Client: The target is an ECF-subfamily RNA polymerase sigma-70 factor from Algoriphagus boseongensis: MDSMQQKDDQYYLEQTRKGDLQAFSVLVGKYEKMVFTLCLRMLKIREEAEEAAQDSFIKVYQHLSSFKGDSKFSTWLYKITYHECLGKLRKKKIHFELNEEITPEDENHIHWENGLEILVKEEREKAIRKAIESLSSNEAAVITLFYMDELSIKEISAITSLSESNIKVVLHRGRKNLTKTLLDLSEKKLVDIK

The starting binder is this nanobody: QVQLQESGGGLVQAGGSLRLSCAASRSINGFLSMNWYRQPPGMQRELVATIFSNDSIDYADSVKGRFTISRDRARNTVYLQMNSLKPEDTGVYYCNALRLRRDDSPSLLYWGQGTQVTVSS

Predicted complex (target, then binder):
């Protein structure tokens, strides 16, 4: 990936290792929206997502010496973030499993889309958010990493530990499910997945 | 908007102690970190101590074992207890907070105005 962001990251990482919190604040400012979005889509609760995002940046700062540069800084950051979110999901899942990937069945005959066309614009935004929320945490993570930060399937595999084959299936199914919902809404422009 | 107010600076003899306070105008539970910096005369500002929202703490090597950062969440205040002070600890001490952008705020970093610490031999 040929990104100016990778080159800028190296400079600010070096300054942060010297204890420069201003340099760290630049890295935080650059990635906080993506980190928060990933947390929110995995955890679904804003307060928990805020805590996970904070904990992710704290962990990055405190373990910066462990970052060897084998990958982009963003990949390493997102891996930390993904695992922070999984940890919070485990703590919430008392004795219940998150059932082996409860992917909404595509054959659901109740169509939310009809309600959206009747409702005004605020209800459309809620329905799009609800469609994203129906994804499992892994589906939400894969779709978010692929479409918002343009990560390769290989990079997503490194972050999530899912096989590339599984990632391709998740992308196909998630894209199909979201497209079905949005076609019924007639408003694809509002999709965060882009 | 976050306002930070430092207090507790002053003149002290070498070997003495001071306790700095930094009161925040908003709940400090939402901050990623609160930090103490110092600026020695004629030198650049340097990080001294950090306390993170998860209660982990980091110190500059030059102050480890002598300085203690702590927090009172109920009073929205962070403290720096400075013991065994040396003349090289002289400088203006600044409180600083780093938070994630949660609204339309233009800044992630907030600075206090500083408090003078002078350590005489």
């Amino acid at each position: 990936m040929d990104s100016m962001q990778q080159k800028d990251d190296q400079y600010y990482l070096e300054q942060t290792r010297k204890g420069d919190l201003q340099a760290f604040s630049v890295l935080v400012g650059k990635y906080e929206k993506m980190v928060f979005t990933l947390c929110l889509r995995m955890l679904k609760i804003r307060e928990e997502a805020e805590e996970a995002a904070q904990d992710s940046f704290i962990k990055v700062y405190q373990h910066l010496s462990s970052f060897k540069g084998d990958s982009k800084f963003s990949t390493w950051l997102y891996k930390i973030t993904y695992h922070e979110c999984l940890g919070k999901l485990r703590k919430k899942k008392i004795h219940f499993e998150l059932n082996e990937e409860i992917t909404p069945e595509d054959e659901n005959h109740i169509h939310w889309e009809n309600g959206l066309e009747i409702l005004v614009k605020e209800e459309r935004e809620k329905a799009i958010r609800k469609a994203i929320e129906s994804l499992s945490s892994n589906e939400a993570a894969v779709i978010t990493l692929f479409y918002m930060d343009e990560l390769s399937i290989k990079e997503i595999s490194a972050i999530t530990s899912l096989s590339e084959s599984n990632i391709k299936v998740v992308l196909h199914r998630g894209r199909k499910n979201l497209t079905k919902t949005l076609l019924d809404l007639s408003e694809k422009k509002l999709v965060d997945i882009k | 908007q976050v306002q930070l107010q430092e207090s507790g600076g002053g003149l002290v003899q070498a070997g003495g102690s001071l306790r700095l306070s930094c009161a925040a105008s908003r709940s400090i539970n939402g901050f990623l970190s609160m930090n103490w910096y110092r600026q020695p005369p004629g030198m650049q500002r340097e990080l001294v101590a950090t306390i993170f929202s998860n209660d982990s703490i980091d110190y500059a090597d030059s102050v480890k074992g002598r300085f203690t950062i702590s927090r009172d969440r109920a009073r929205n205040t962070v403290y720096l207890q400075m013991n065994s002070l040396k003349p090289e600890d002289t400088g203006v001490y600044y409180c600083n907070a780093l938070r994630l952008r949660r609204d339309d705020s233009p800044s992630l970093l907030y600075w206090g105005q500083g408090t003078q610490v002078t350590v005489s031999s």

How does it sit?

Consultant: Every structure and outcome here is computed, not measured. Numbering runs sequentially along each chain, without an antibody scheme. The nanobody lies across a helical surface, with CDR1 and CDR2 around target Q54, F57, I58, Y61 and Q62. CDR3 stretches from target Q22 and S25 to the acidic E32 and E50, while framework residues help cover target L21.

Client: Binder L32, in CDR1, rests against target Q54, F57 and I58. Consider L32Y. Does it raise, lower or preserve predicted binding?

Consultant: Lowers it sharply. No reliable placement emerges, perhaps because tyrosine is too bulky and polar for this spot.

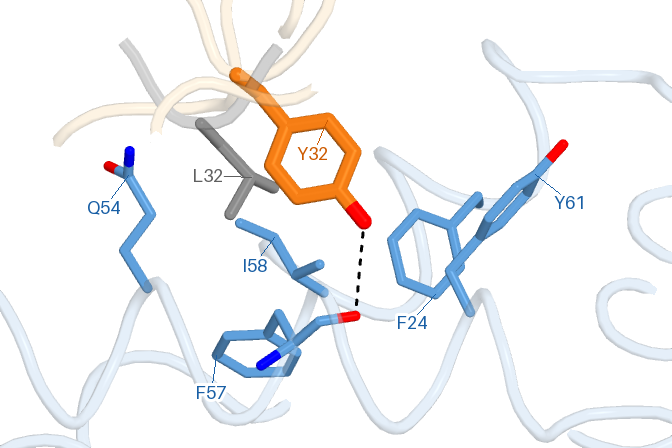
L32Y near target F24, Q54, F57, I58 and Y61, with the old side chain gray, the new one orange and target residues blue. In every panel, a dashed line is a polar contact in that particular model; the discussion ignores those that don't recur across predictions.

Client: Binder F52, in CDR2, contacts target I58, Y61 and Q62. What's the predicted outcome of F52Y?

Consultant: A large reduction, leaving the pose uncertain. The added hydroxyl may lack room or a hydrogen-bond partner.

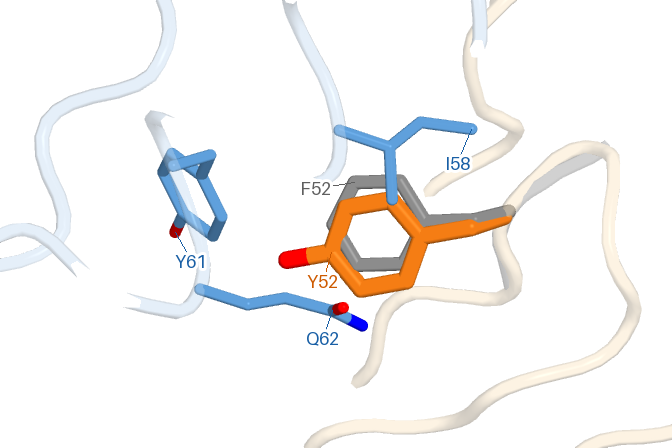
F52Y laid onto the earlier pose, with target I58, Y61 and Q62.

Client: Nearby, binder N54 touches target I58. True or false: F52L with N54V would cost binding.

Consultant: True, the predicted loss is large, with no dependable pose. Leucine may cover the patch less well than a ring, but either change could be responsible.

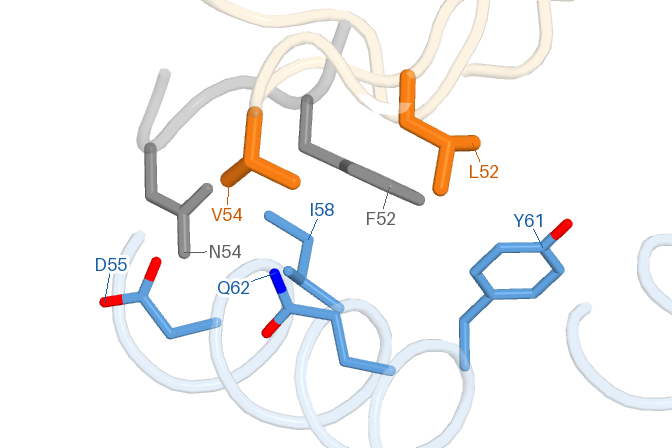
F52L and N54V with target D55, I58, Y61 and Q62.

Client: Binder R101, in CDR3, holds target E32 through a salt bridge and a backbone hydrogen bond. What does R101G do?

Consultant: It greatly lowers predicted binding, and the placement becomes unclear. Glycine removes the whole side chain and may loosen the loop, so charge alone need not be the cause.

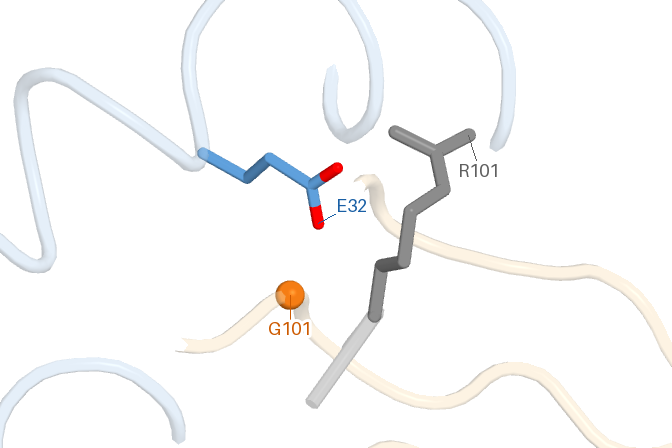
R101G with target E32.

Client: Binder G30, in CDR1, hydrogen-bonds to target Q54 through its backbone. What's the outcome of G30W plus F52L, at the position facing target I58, Y61 and Q62?

Consultant: A steep predicted reduction, without a trustworthy pose. Tryptophan might crowd the loop, though its effect can't be separated from losing the phenylalanine.

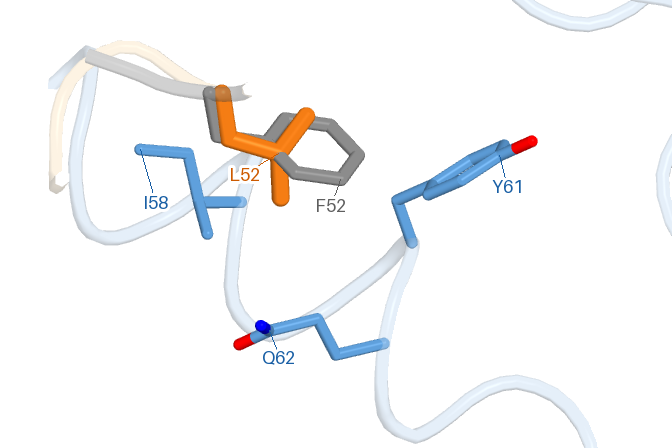
F52L with target I58, Y61 and Q62.

Client: Binder R102, in CDR3, forms a salt bridge with target E50, and binder N54 meets target I58. True or false: N54D with R102T would cost binding.

Consultant: True, much predicted binding is lost, and no clear pose remains. Together they make the binder more negative, which may suit this acidic surface poorly.

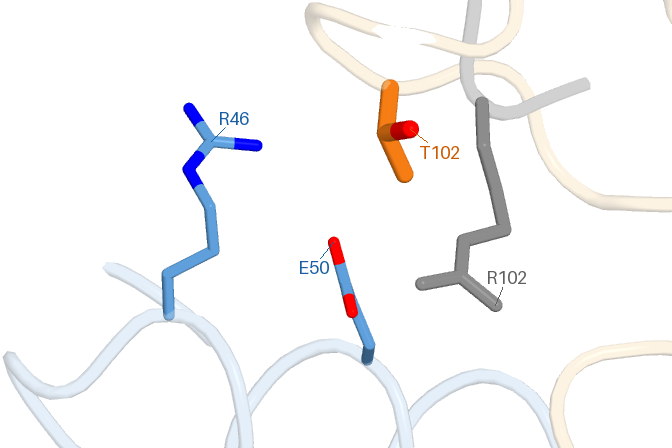
R102T with target R46 and E50.

Client: Binder S56, in CDR2, hydrogen-bonds to target Q62. Does S56V raise, lower or preserve binding?

Consultant: Preserves it, by prediction. Valine leans against Q62 instead, suggesting the hydrogen bond is replaceable. With no gain, the working design is still the starting one.

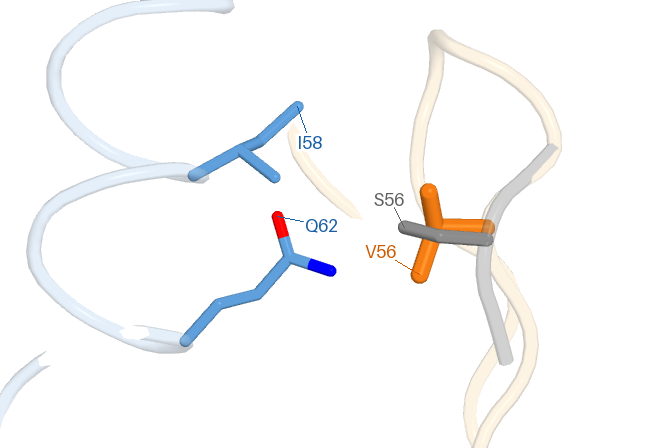
S56V with target I58 and Q62.

Client: Binder N29, in CDR1, only grazes target Q54. What's the outcome of N29D?

Consultant: A predicted reduction. Aspartate is just as peripheral, so contacts don't explain it, though the negative charge may be unwelcome.

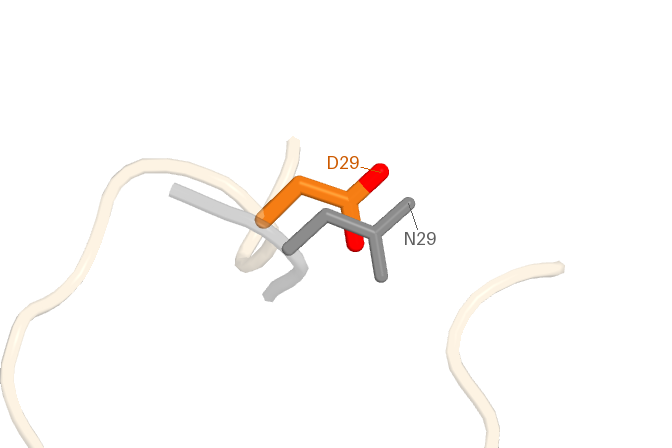
N29D, with no target residue close enough to draw.

Client: Back to binder L32, against target Q54, F57 and I58. True or false: L32H would cost binding.

Consultant: True, predicted binding falls heavily and the pose is unresolved. Taken with tyrosine, this suggests polar rings fit the hydrophobic patch badly.

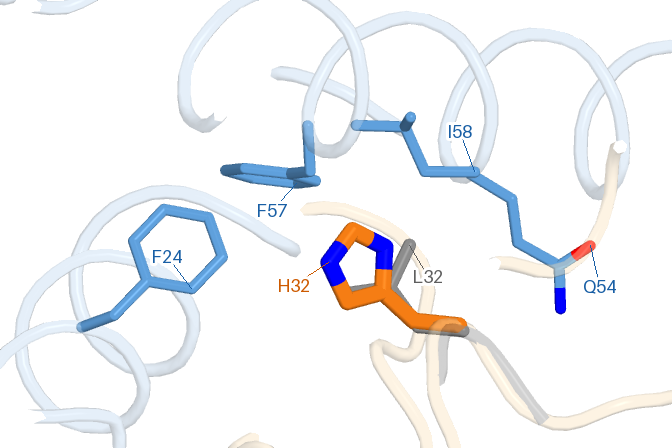
L32H laid onto the earlier pose, with target F24, Q54, F57 and I58.

Client: In CDR3, binder R102 pairs with target E50 and binder L108 touches target V28. Consider R102T with L108K. Which way does binding move?

Consultant: It holds steady in the prediction, so neither is kept. Neither new residue maintains a contact, but binder D103 pairs with target R46, and binder S107's backbone bonds to target E32. The loop apparently compensates. This also casts suspicion on N54D in the earlier pair, without isolating it.

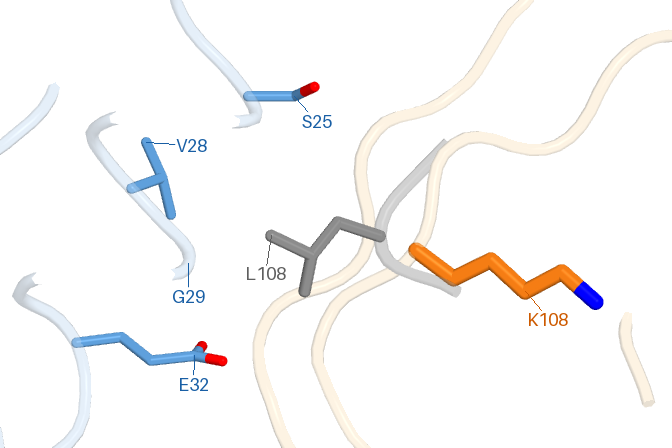
L108K with target S25, V28, G29 and E32.

Client: Binder D103, in CDR3, has no lasting target contact in the working design. What's the outcome of D103E?

Consultant: A predicted improvement, and it joins the working design. Glutamate has no steady partner either. Binder L108 gains target G29, while binder L32, Y37 and F52 lose target Q54, L21 and Q62, respectively. These shifts don't explain the gain.

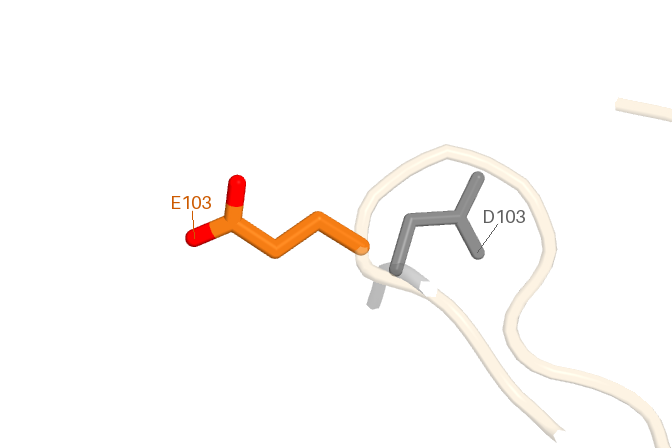
D103E, with no target residue near enough to show.

Client: Binder F52 now contacts target I58 and Y61, and binder N54 contacts I58. True or false: F52L with N54R would cost binding.

Consultant: True, the prediction is worse. Arginine keeps I58 and forms a salt bridge with target D55, while leucine touches Y61 and Q62 but loses I58. Every trial containing F52L has declined, which points toward the missing ring, though that change never appears alone.

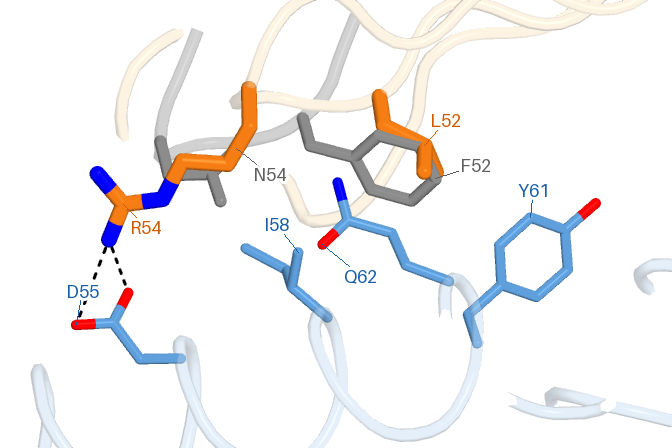
F52L and N54R with target D55, I58, Y61 and Q62.

Client: In CDR3, binder L100 lies against target A53, Q54 and F57, and binder L108 against target G29. Does L100Y with L108T raise, lower or preserve binding?

Consultant: Preserves it in the model, and the working design stands. Tyrosine keeps leucine's partners and adds target V28 and E32, while threonine loses steady contact. A ring appears to fit, but gain and loss may cancel.

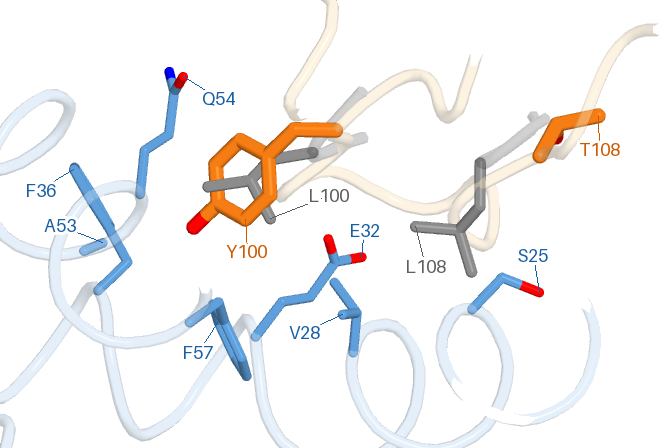
L100Y and L108T with target S25, V28, E32, F36, A53, Q54 and F57.

Client: Binder R101 now bonds to target G29's backbone as well as holding target E32, and binder N54 still touches target I58. What's the outcome of N54D with R101F?

Consultant: A large predicted reduction, with no convincing placement. Aspartate might repel target D55, or the rigid ring might fit poorly. This pair can't distinguish them.

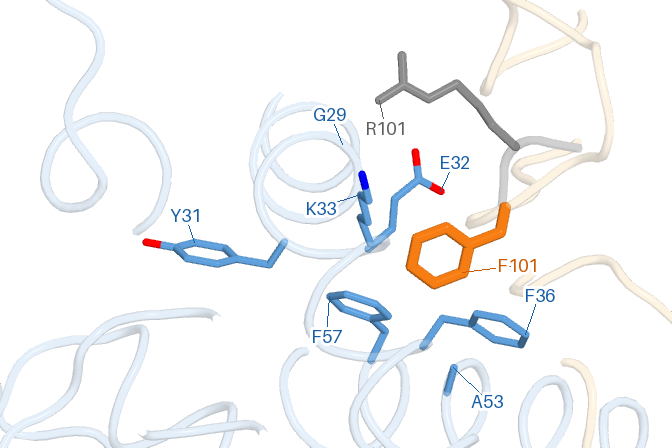
R101F laid onto the earlier pose, with target G29, Y31, E32, K33, F36, A53 and F57.

Client: Binder L109, in CDR3, contacts target Q22 and S25. True or false: L109M would cost binding.

Consultant: False; it gains predicted binding and is carried forward. Methionine keeps both partners and adds target L21, probably because its longer, flexible chain can reach that hydrophobic surface.

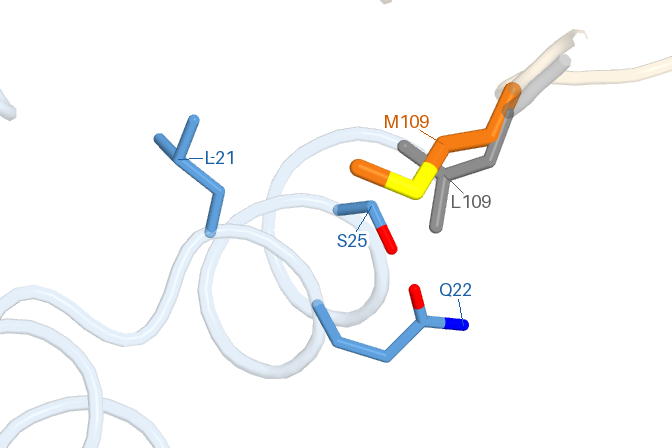
L109M with target L21, Q22 and S25.

Client: Binder L100 now touches target A53 and F57, while binder R101 engages target G29 and E32. Consider L100F with R101L. What happens to binding?

Consultant: The prediction rises, and both enter the working design. Phenylalanine adds target E32 and Q54. Leucine gives up the salt bridge and the G29 bond, but keeps the backbone bond to E32 and lies against E32 and target F36. Broader nonpolar contact plausibly outweighs the lost charge pair, though neither change can be credited alone.

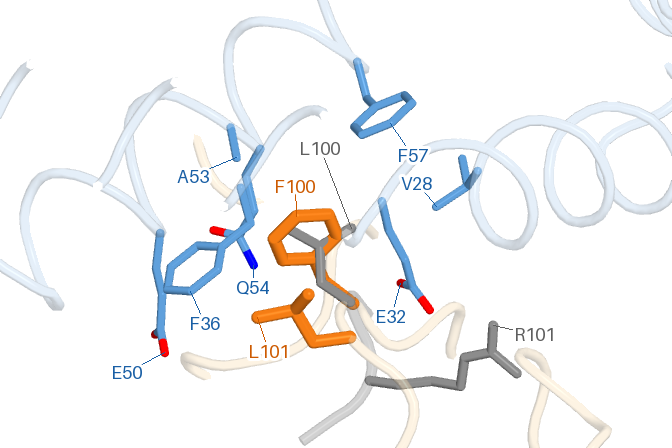
L100F and R101L with target V28, E32, F36, E50, A53, Q54 and F57.

Client: Binder N29 still just brushes target Q54. What's the outcome of N29S?

Consultant: No meaningful predicted shift, so it isn't kept. Serine is equally marginal, suggesting this position tolerates a small neutral residue better than an acidic one.

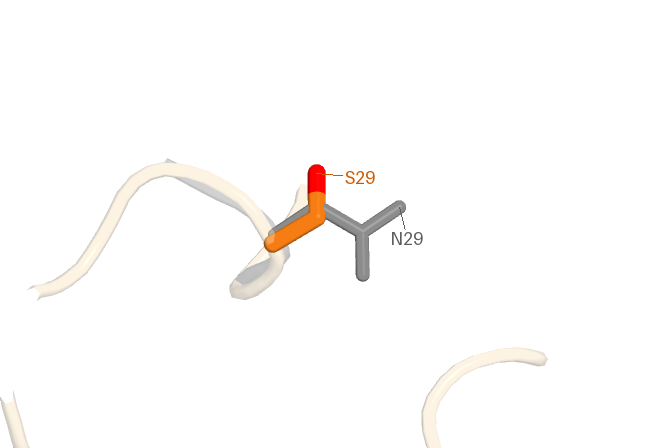
N29S, with no target residue within drawing range.

Client: Which design comes out best?

Consultant: The one carrying L100F, R101L, D103E and L109M. Its predicted binding is far better than the start's, with moderate confidence in the interface: QVQLQESGGGLVQAGGSLRLSCAASRSINGFLSMNWYRQPPGMQRELVATIFSNDSIDYADSVKGRFTISRDRARNTVYLQMNSLKPEDTGVYYCNALRFLREDSPSLMYWGQGTQVTVSS

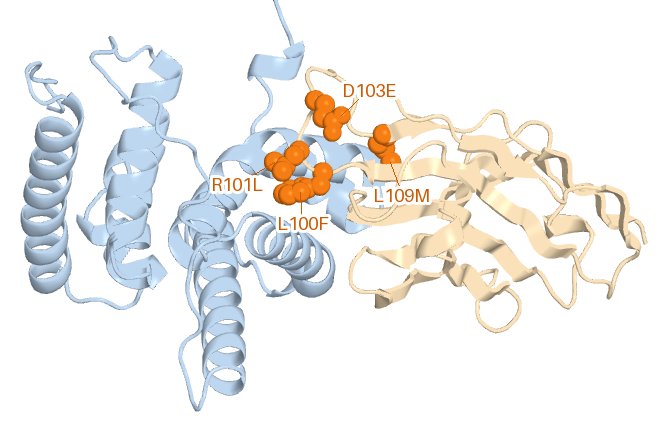
The final complex, with the target pale blue, the binder pale orange and side chains differing from the start as orange spheres.

Client: What does this target want from a binder?

Consultant: The predictions favor nonpolar coverage of its helices. That means binder L32 against target V28, F57 and I58, and binder F52 against target I58 and Y61. In CDR3, they favor F100 over target A53 and F57, paired with L101 beside target F36, whose backbone bonds to target E32. Flexible binder M109 reaches target L21, and glutamate is preferred at binder 103 for unclear reasons. Binder N35 and L98 also make contact but are untested.

Binder 56 accepts valine, and 102 and 108 can change together, so the original salt bridges look dispensable. The predictions disfavor polar rings at binder 32, tyrosine at 52, glycine at 101 and aspartate at 29. Leucine at 52 and aspartate at 54 also look unfavorable, though that evidence comes only from paired changes.